Scientist: A lone phenylalanine is the only aromatic residue in the site on our target, a DUF3658 domain-containing protein from Lysinibacillus.

The target sequence is: MPENFYDSFIVKRLKEMHQEQGHVDFIQTGTFLLELLASMEKQPNIFYLEYRIRYLVYNGTLVLKGIPKSMRHYYVKLRQKTSLV

The starting 94-residue minibinder is: DNDIVYTPDEAVQLLEILKELIEIAGDQLKGLTSPEAEQLKREFKELAEEIERNLSSGGVGKVKKPIELARNIFKRFLKVLRRERRYLKRVAAQ

Co-folded model of the target and the binder:
């Protein structure tokens, strides 16, 4: 479980967005950043926030789809159980 | 007031991120004609102009104002977008 405030907020907000959609599917990272910016009480460091999203992909908490050169072209979702099992 | 201090390079990167977020939000407003959606389109245009002024100065200007404006505009944008999505779901379910 992440102890970083931003990591906890990222996971919580993404889980809420999956619940609102009714399923777990990839969300465009730019759209997700907009959601985070709108929902946080204090003004976050956007640069740091994006890096925490990438860290959560690196540590396996999130799944990434696409090439992370542009927020339009990569997507994230919460990691689910492996469907091959 | 615990503002984050950015280097000139970081300020430029943040302004470019905000510009990309505006483009993403603008794409999602295409086809929406409600008064609130039209107001948001105008506000996104004004924010883009503010960002371009800061980028033209090499990013050494104040980034706090564009970030604060972006937060306020994005909050209203997301309210409008969520309302439109809920409406479309209700119509599809009828």
């Amino acid at each position: 479980m992440p102890e970083n405030f931003y990591d906890s907020f990222i996971v919580k907000r993404l889980k809420e967005m999956h619940q609102e959609q009714g399923h777990v599917d990839f969300i465009q990272t730019g759209t997700f950043l907009l959601e985070l910016l709108a929902s946080m009480e204090k003004q976050p460091n956007i640069f740091y926030l994006e890096y925490r999203i990438r860290y959560l992909v690196y540590n396996g908490t999130l799944v990434l789809k696409g090439i992370p050169k542009s927020m339009r072209h990569y997507y994230v979702k919460l990691r689910q159980k492996t469907s091959l099992v | 007031d615990n503002d984050i201090v950015y280097t000139p390079d970081e300020a430029v990167q943040l302004l470019e991120i905000l510009k990309e977020l505006i483009e993403i939000a603008g794409d999602q407003l295409k086809g929406l004609t409600s008064p609130e959606a039209e107001q948001l389109k105008r506000e996104f245009k004004e924010l883009a102009e503010e960002i371009e002024r800061n980028l033209s100065s090499g990013g050494v200007g104040k980034v706090k104002k564009p970030i604060e404006l972006a937060r306020n505009i994005f909050k209203r944008f997301l309210k409008v977008l969520r309302r439109e999505r809920r409406y479309l779901k209700r119509v599809a379910a009828q």

How do they meet?

Colleague: All the structures and binding outcomes here are computed, not measured. The binder's first helix lays Leu14, Ile17, Leu21 and Ile24 across a hydrophobic patch that includes target Leu34, Ile46, Phe47 and Met71. Its third helix runs past target Leu37, Ala38 and Gln43.

Scientist: What do E68T and K75M do in that third helix?

Colleague: Predicted binding is essentially unchanged, so the starting design remains our reference, the best so far, on which each mutant is built. Position 68 makes no lasting contact either way, and methionine at 75 rests on target Ala38 as lysine does.

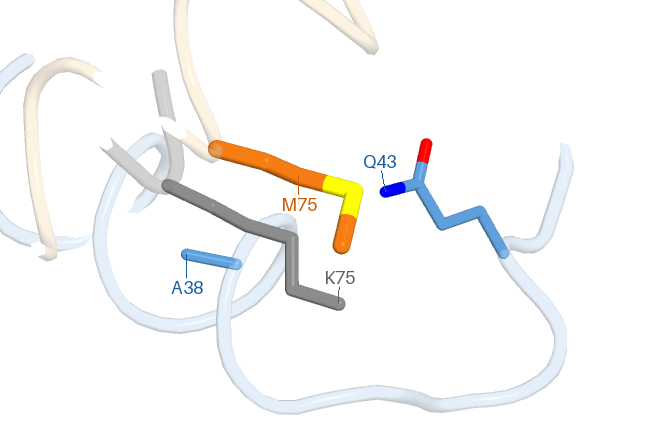
K75M near target Ala38 and Gln43, with the old side chain gray, the new one orange and target residues blue. Only one of the repeated predictions is pictured each time, with dashes for its possible hydrogen bonds; the discussion ignores those that don't recur across predictions.

Scientist: And Q13R, in the first helix?

Colleague: It scores above the reference and replaces it. Glutamine only grazes target Phe47, whereas arginine lies against the ring and forms a salt bridge with target Glu50. Those gains seem to outweigh the nearby positive charge of target Arg54.

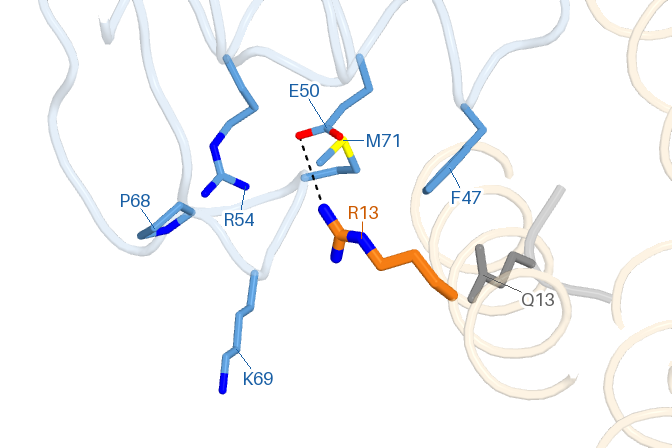
Q13R with target Phe47, Glu50 and Arg54.

Scientist: What about L21Y, further along that helix?

Colleague: This mutant is predicted to bind far worse. Leucine fits against target Gly30, Leu33 and Leu34, while with tyrosine the binder has no reliable placement. The larger, hydroxyl-bearing ring probably fits that spot poorly.

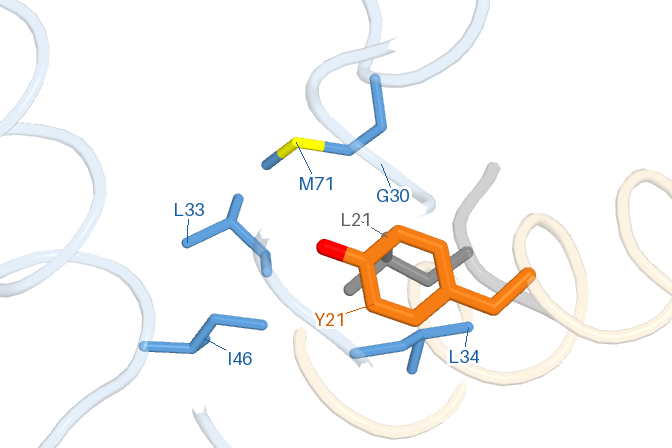
L21Y among target Gly30, Leu33 and Leu34.

Scientist: How do A25L and D27E fare, near the end of the first helix?

Colleague: They score below the reference. Before the swaps, Ala25 brushes target Leu34 and Asp27 pairs with target Arg72. Afterwards the pose is uncertain, so the contacts cannot tell us which longer side chain is responsible.

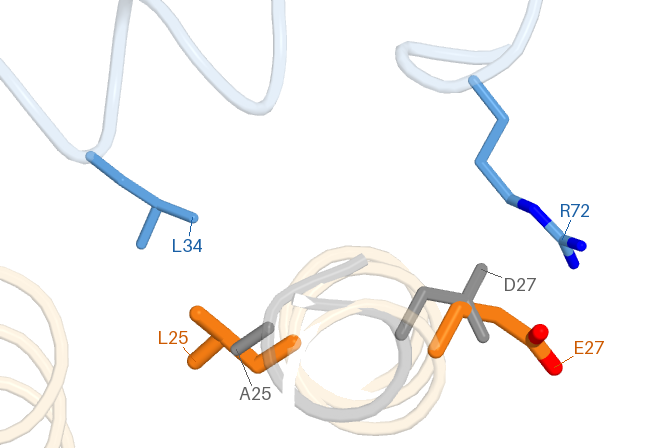
D27E and A25L with target Leu34 and Arg72.

Scientist: Suppose E10Q in the first helix is paired with F74A in the third?

Colleague: Predicted binding is improved, and both swaps join Q13R in the reference. Gln10 settles on target Phe47, which glutamate hardly reaches, and binder Ile17 now meets that ring too. Ala74 touches target Leu34, Leu37 and Ala38, where phenylalanine meets only Leu34. The smaller residue may let the helix sit closer, though this mutant cannot separate the swaps.

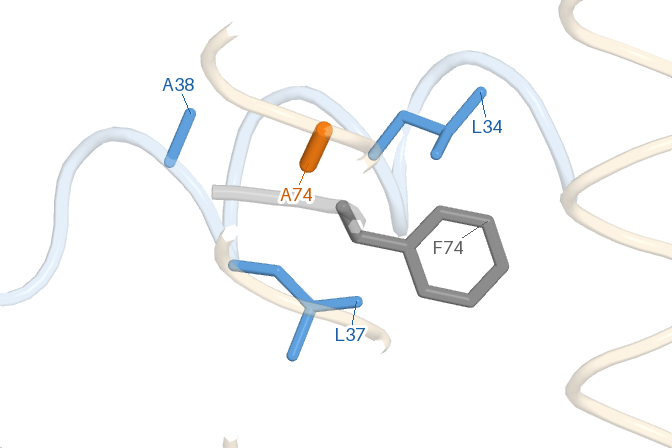
F74A beside target Leu34, Leu37 and Ala38.

Scientist: From there, what happens with R13M and A74F?

Colleague: The pair is expected to reduce affinity sharply. Methionine keeps the contact with target Phe47 but lacks arginine's charge. Phe74 gives up target Ala38, while binder Ile24 loses target Gln28 and binder Phe77 loses target Leu34. Either swap could contribute.

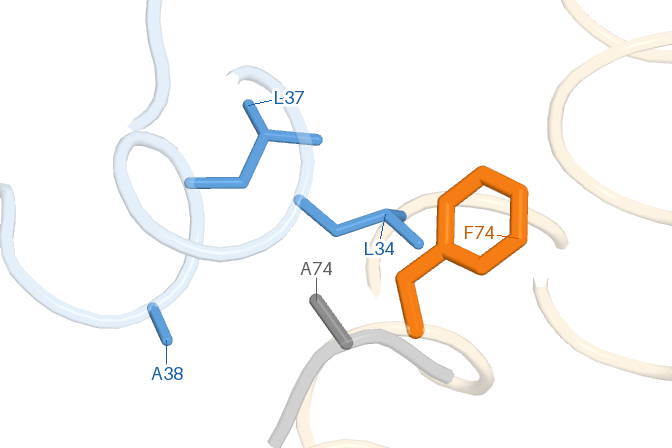
A74F with target Leu34, Leu37 and Ala38.

Scientist: And I17F in the first helix, with R82E in the third?

Colleague: That scores far below the reference. Phe17 keeps isoleucine's partners and adds target Glu50, but binder Glu20 loses its hydrogen bond to the backbone of target Met71. Glu82 forfeits the salt bridge with target Glu35. Crowding by the ring or the charge reversal could be the cause.

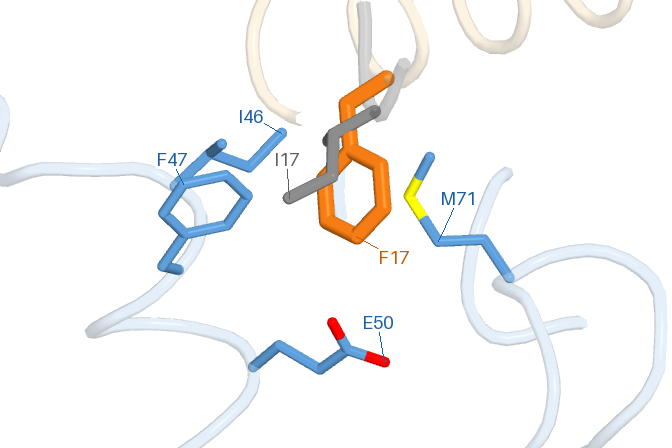
I17F among target Ile46, Phe47, Glu50 and Met71.

Scientist: What of D1S at the amino terminus, together with E20K and L21E?

Colleague: Predicted binding is greatly reduced, and no dependable pose emerges. In the reference, Asp1 only skims target Gln43, but Glu20 hydrogen-bonds to target Ser70 and the Met71 backbone, and Leu21 sits in the hydrophobic patch. Lysine's charged amine cannot accept hydrogen bonds, and burying glutamate is costly, so both are plausible causes.

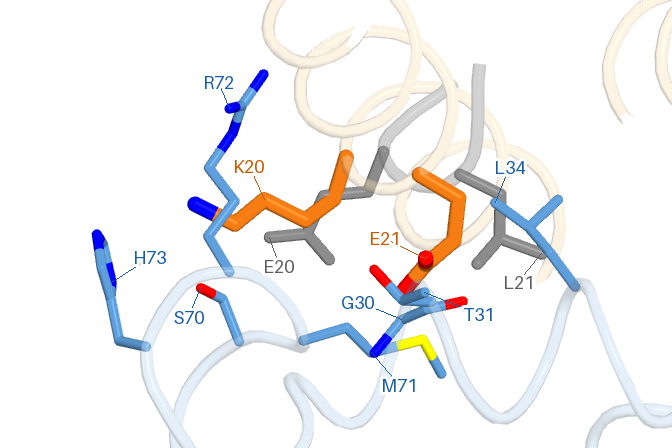
L21E and E20K laid onto the reference pose, near target Leu34, Ser70 and Met71.

Scientist: How about R13L, A25L and E68M?

Colleague: Together they are expected to hurt badly. The binder cannot be placed with confidence. Beforehand, its Arg13 lies on target Phe47, Ala25 grazes target Leu34, and Glu68 has no regular partner. That makes the first two swaps likelier suspects, without isolating either.

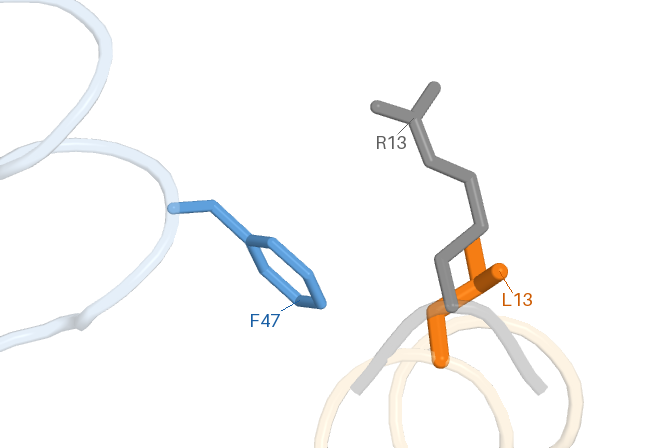
R13L beside target Phe47.

Scientist: What does A74F do alone?

Colleague: It is predicted to bind worse. Phenylalanine retains target Leu34 but loses Leu37 and Ala38. Binder Leu78 picks up target Leu34, while binder Leu21 parts from target Met71. With the helix lying this way, alanine appears to fit better.

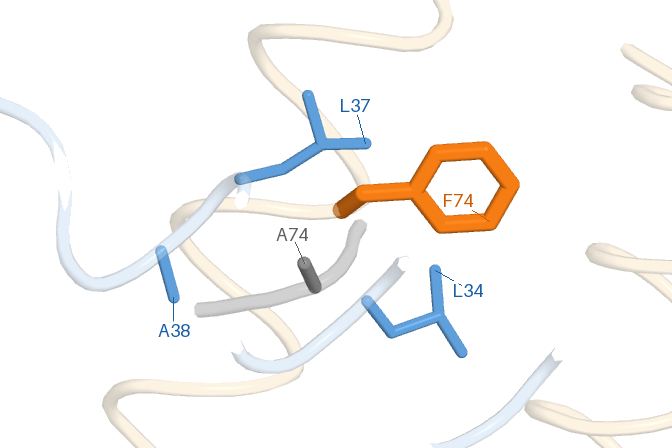
A74F next to target Leu34, Leu37 and Ala38.

Scientist: And D27Q, with R71E and K75Y in the third helix?

Colleague: This mutant scores far below the reference. Gln27 drops the salt bridge to target Arg72, Glu71 loses arginine's hydrogen bonds to the backbone of target Met40 and Glu41, and Tyr75 scarcely reaches target Ala38. Glutamate cannot donate hydrogen bonds to backbone carbonyls, which may explain part of the loss.

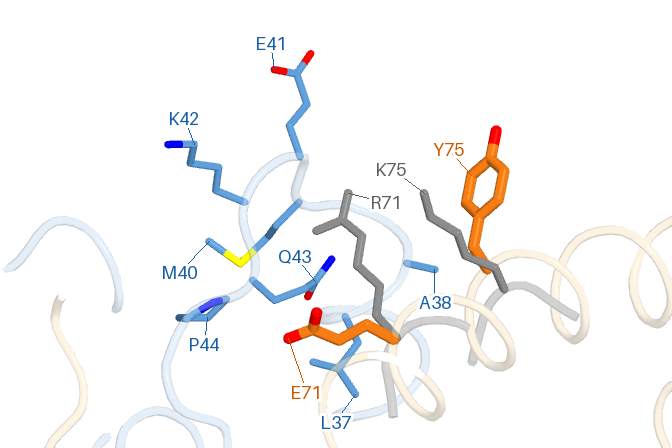
R71E and K75Y near target Ala38, Met40, Glu41 and Gln43.

Scientist: What comes of E23Q in the first helix and I67Q in the third?

Colleague: Predicted binding is about the same, so the reference stays. Gln23 rests against target Arg72 in place of a salt bridge, and Gln67 leaves target Ile46. The pose shifts, bringing binder Ile24 and Ala25 onto target Leu34, so gains may offset losses.

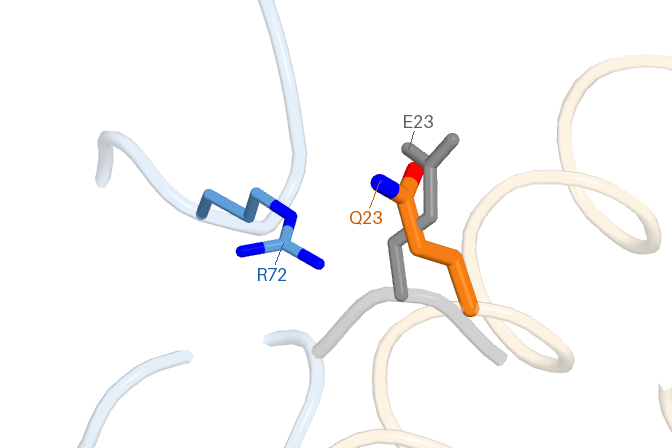
E23Q beside target Arg72.

Scientist: Take L21Y, E23V and, in the third helix, L78R. What then?

Colleague: A large drop in affinity is expected, with no trustworthy pose. The swaps remove Leu21 from the hydrophobic patch, Glu23 from its pairing with target Arg72, and Leu78 from target Glu35 and Ala38. Given its result alone, L21Y could be enough to account for this.

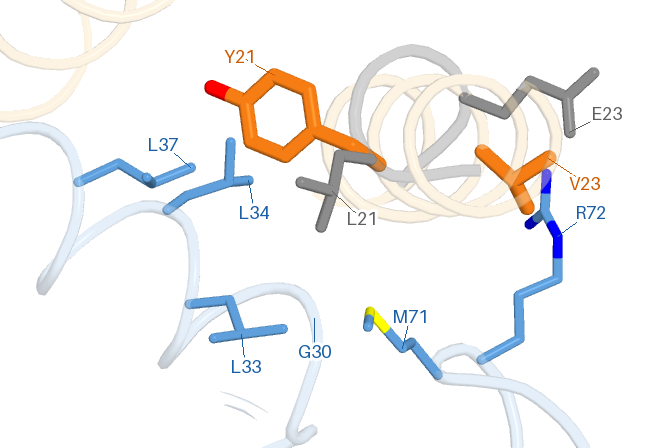
L21Y and E23V laid onto the reference pose, near target Leu34, Met71 and Arg72.

Scientist: And R71N by itself?

Colleague: Predicted binding is reduced. Asparagine touches target Leu37 and Gln43, but the hydrogen bonds to the Met40 and Glu41 backbone disappear. It is probably too short to reach them from this pose.

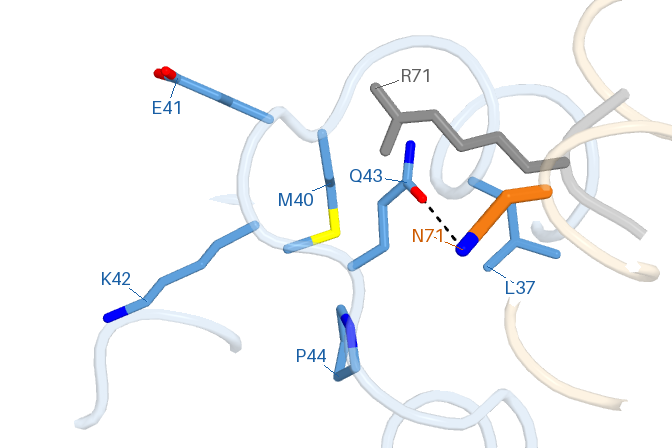
R71N with target Leu37, Met40, Glu41 and Gln43.

Scientist: How does the combination of L14I, E20I and R71F do?

Colleague: It is predicted to bind much worse. Ile14 still meets target Phe47, but Ile20 cannot make glutamate's hydrogen bonds to target Ser70 and Met71. Phe71 spreads over target Leu37 and the loop around Gln43, without arginine's backbone bonds. The added packing apparently fails to repay what is lost.

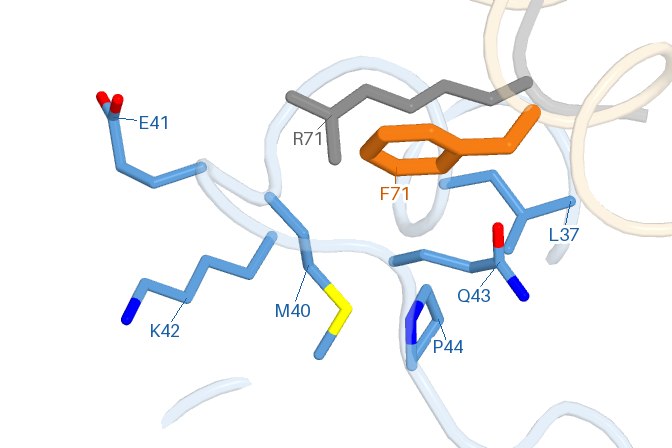
R71F with target Leu37 and the loop from Met40 to Pro44.

Scientist: What about L21W?

Colleague: It scores far below the reference. Leucine contacts target Gly30, Leu33, Leu34 and Met71, and tryptophan keeps only Leu34. Taken with tyrosine, this suggests that the spot selects for size and shape as well as hydrophobicity.

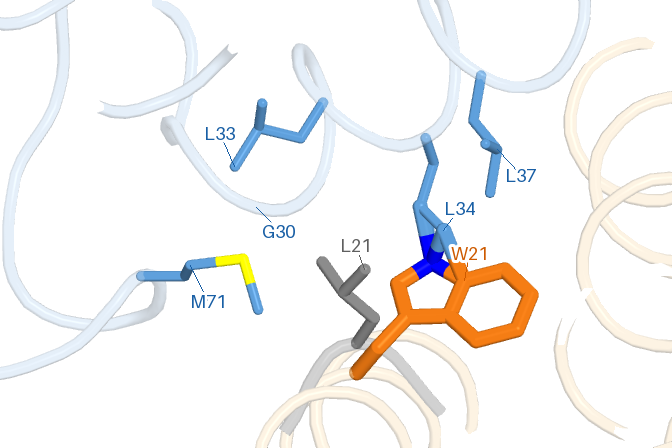
L21W among target Gly30, Leu33, Leu34 and Met71.

Scientist: And L32M in a loop, with A74F and E84Y in the third helix?

Colleague: These are expected to enhance affinity greatly, and the mutant becomes the reference. The pose shifts, and Phe74 lies on target Gln43 and Pro44, away from alanine's partners Leu34, Leu37 and Ala38. Binder Ile4 gains target Gln43 and Asn45, while binder Arg71 loses its bond to target Met40. Position 32 still makes no lasting contact, and 84 goes from none to grazing target Leu34, so their contacts do not explain the gain. Since A74F alone is predicted to hurt, one or both companions may favor a pose that accommodates the ring.

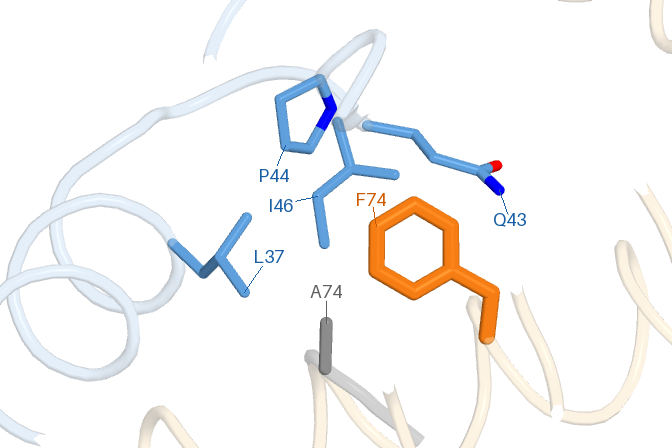
A74F with the old binder laid onto the new pose, near target Gln43 and Pro44.

Scientist: What do G26L, N54A and L81K do, one in each helix?

Colleague: Predicted binding is strongly reduced. Positions 26 and 54 have no steady partner before or after. Leu81 nestles against target Leu34, Leu37 and Ala38, whereas lysine loses Leu37, though it hydrogen-bonds to the Leu34 backbone. A charge on this hydrophobic surface is the likeliest cause, but it is not isolated.

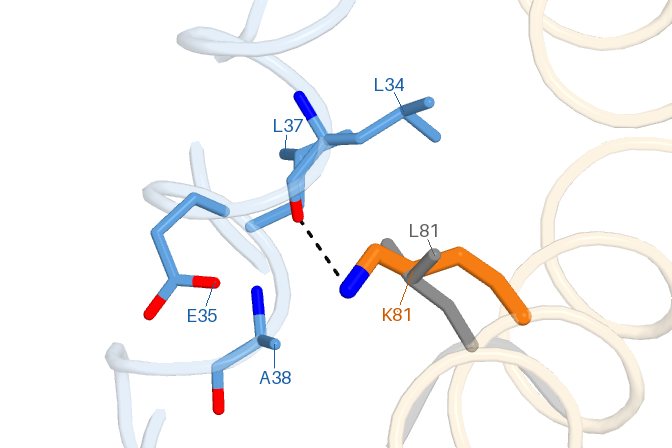
L81K among target Leu34, Glu35, Leu37 and Ala38.

Scientist: Which design comes out best overall?

Colleague: The one carrying E10Q, Q13R, L32M and E84Y, with position 74 back at its original phenylalanine. It is predicted to bind far better than the start, with a confidently modelled interface.

Its sequence is: DNDIVYTPDQAVRLLEILKELIEIAGDQLKGMTSPEAEQLKREFKELAEEIERNLSSGGVGKVKKPIELARNIFKRFLKVLRRYRRYLKRVAAQ

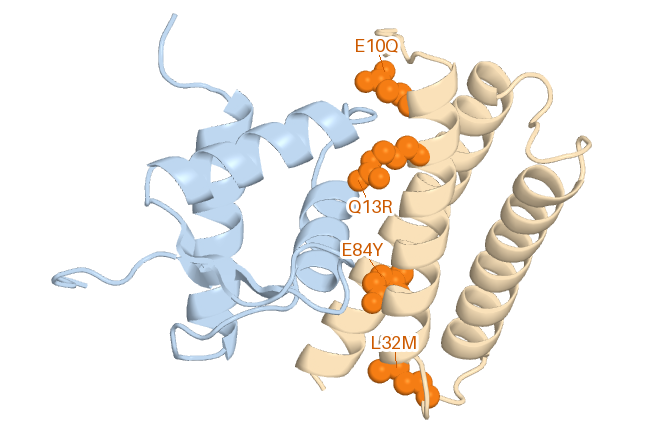
The final complex, with the target pale blue, the binder pale orange and side chains that differ from the start as orange spheres.

Scientist: So what does this target want from a binder?

Colleague: The predictions favor surrounding target Phe47 with binder Tyr6, Gln10, Arg13, Leu14 and Ile17, the arginine also pairing with target Glu50. They favor aliphatic side chains at binder 21 and 24 against target Gly30, Leu34 and Met71. Beside these belong a hydrogen-bond acceptor at 20, for target Ser70 and the Met71 backbone, and acids at 23 and 27 facing target Arg72, although the charge at 23 looks dispensable.

The third helix's needs depend on the pose. The earlier one favors Ala74 and Arg71. The best one uses hydrophobic Phe74, Leu78 and Leu81, with Arg82 bonding to the backbone of target Met40 and Arg85 pairing with target Glu35.

The clearest thing to avoid is a large aromatic at binder 21. Combined swaps also argue, less firmly, against leucine at 25, a charge at 81, and giving up the binder's Arg13 or Glu20.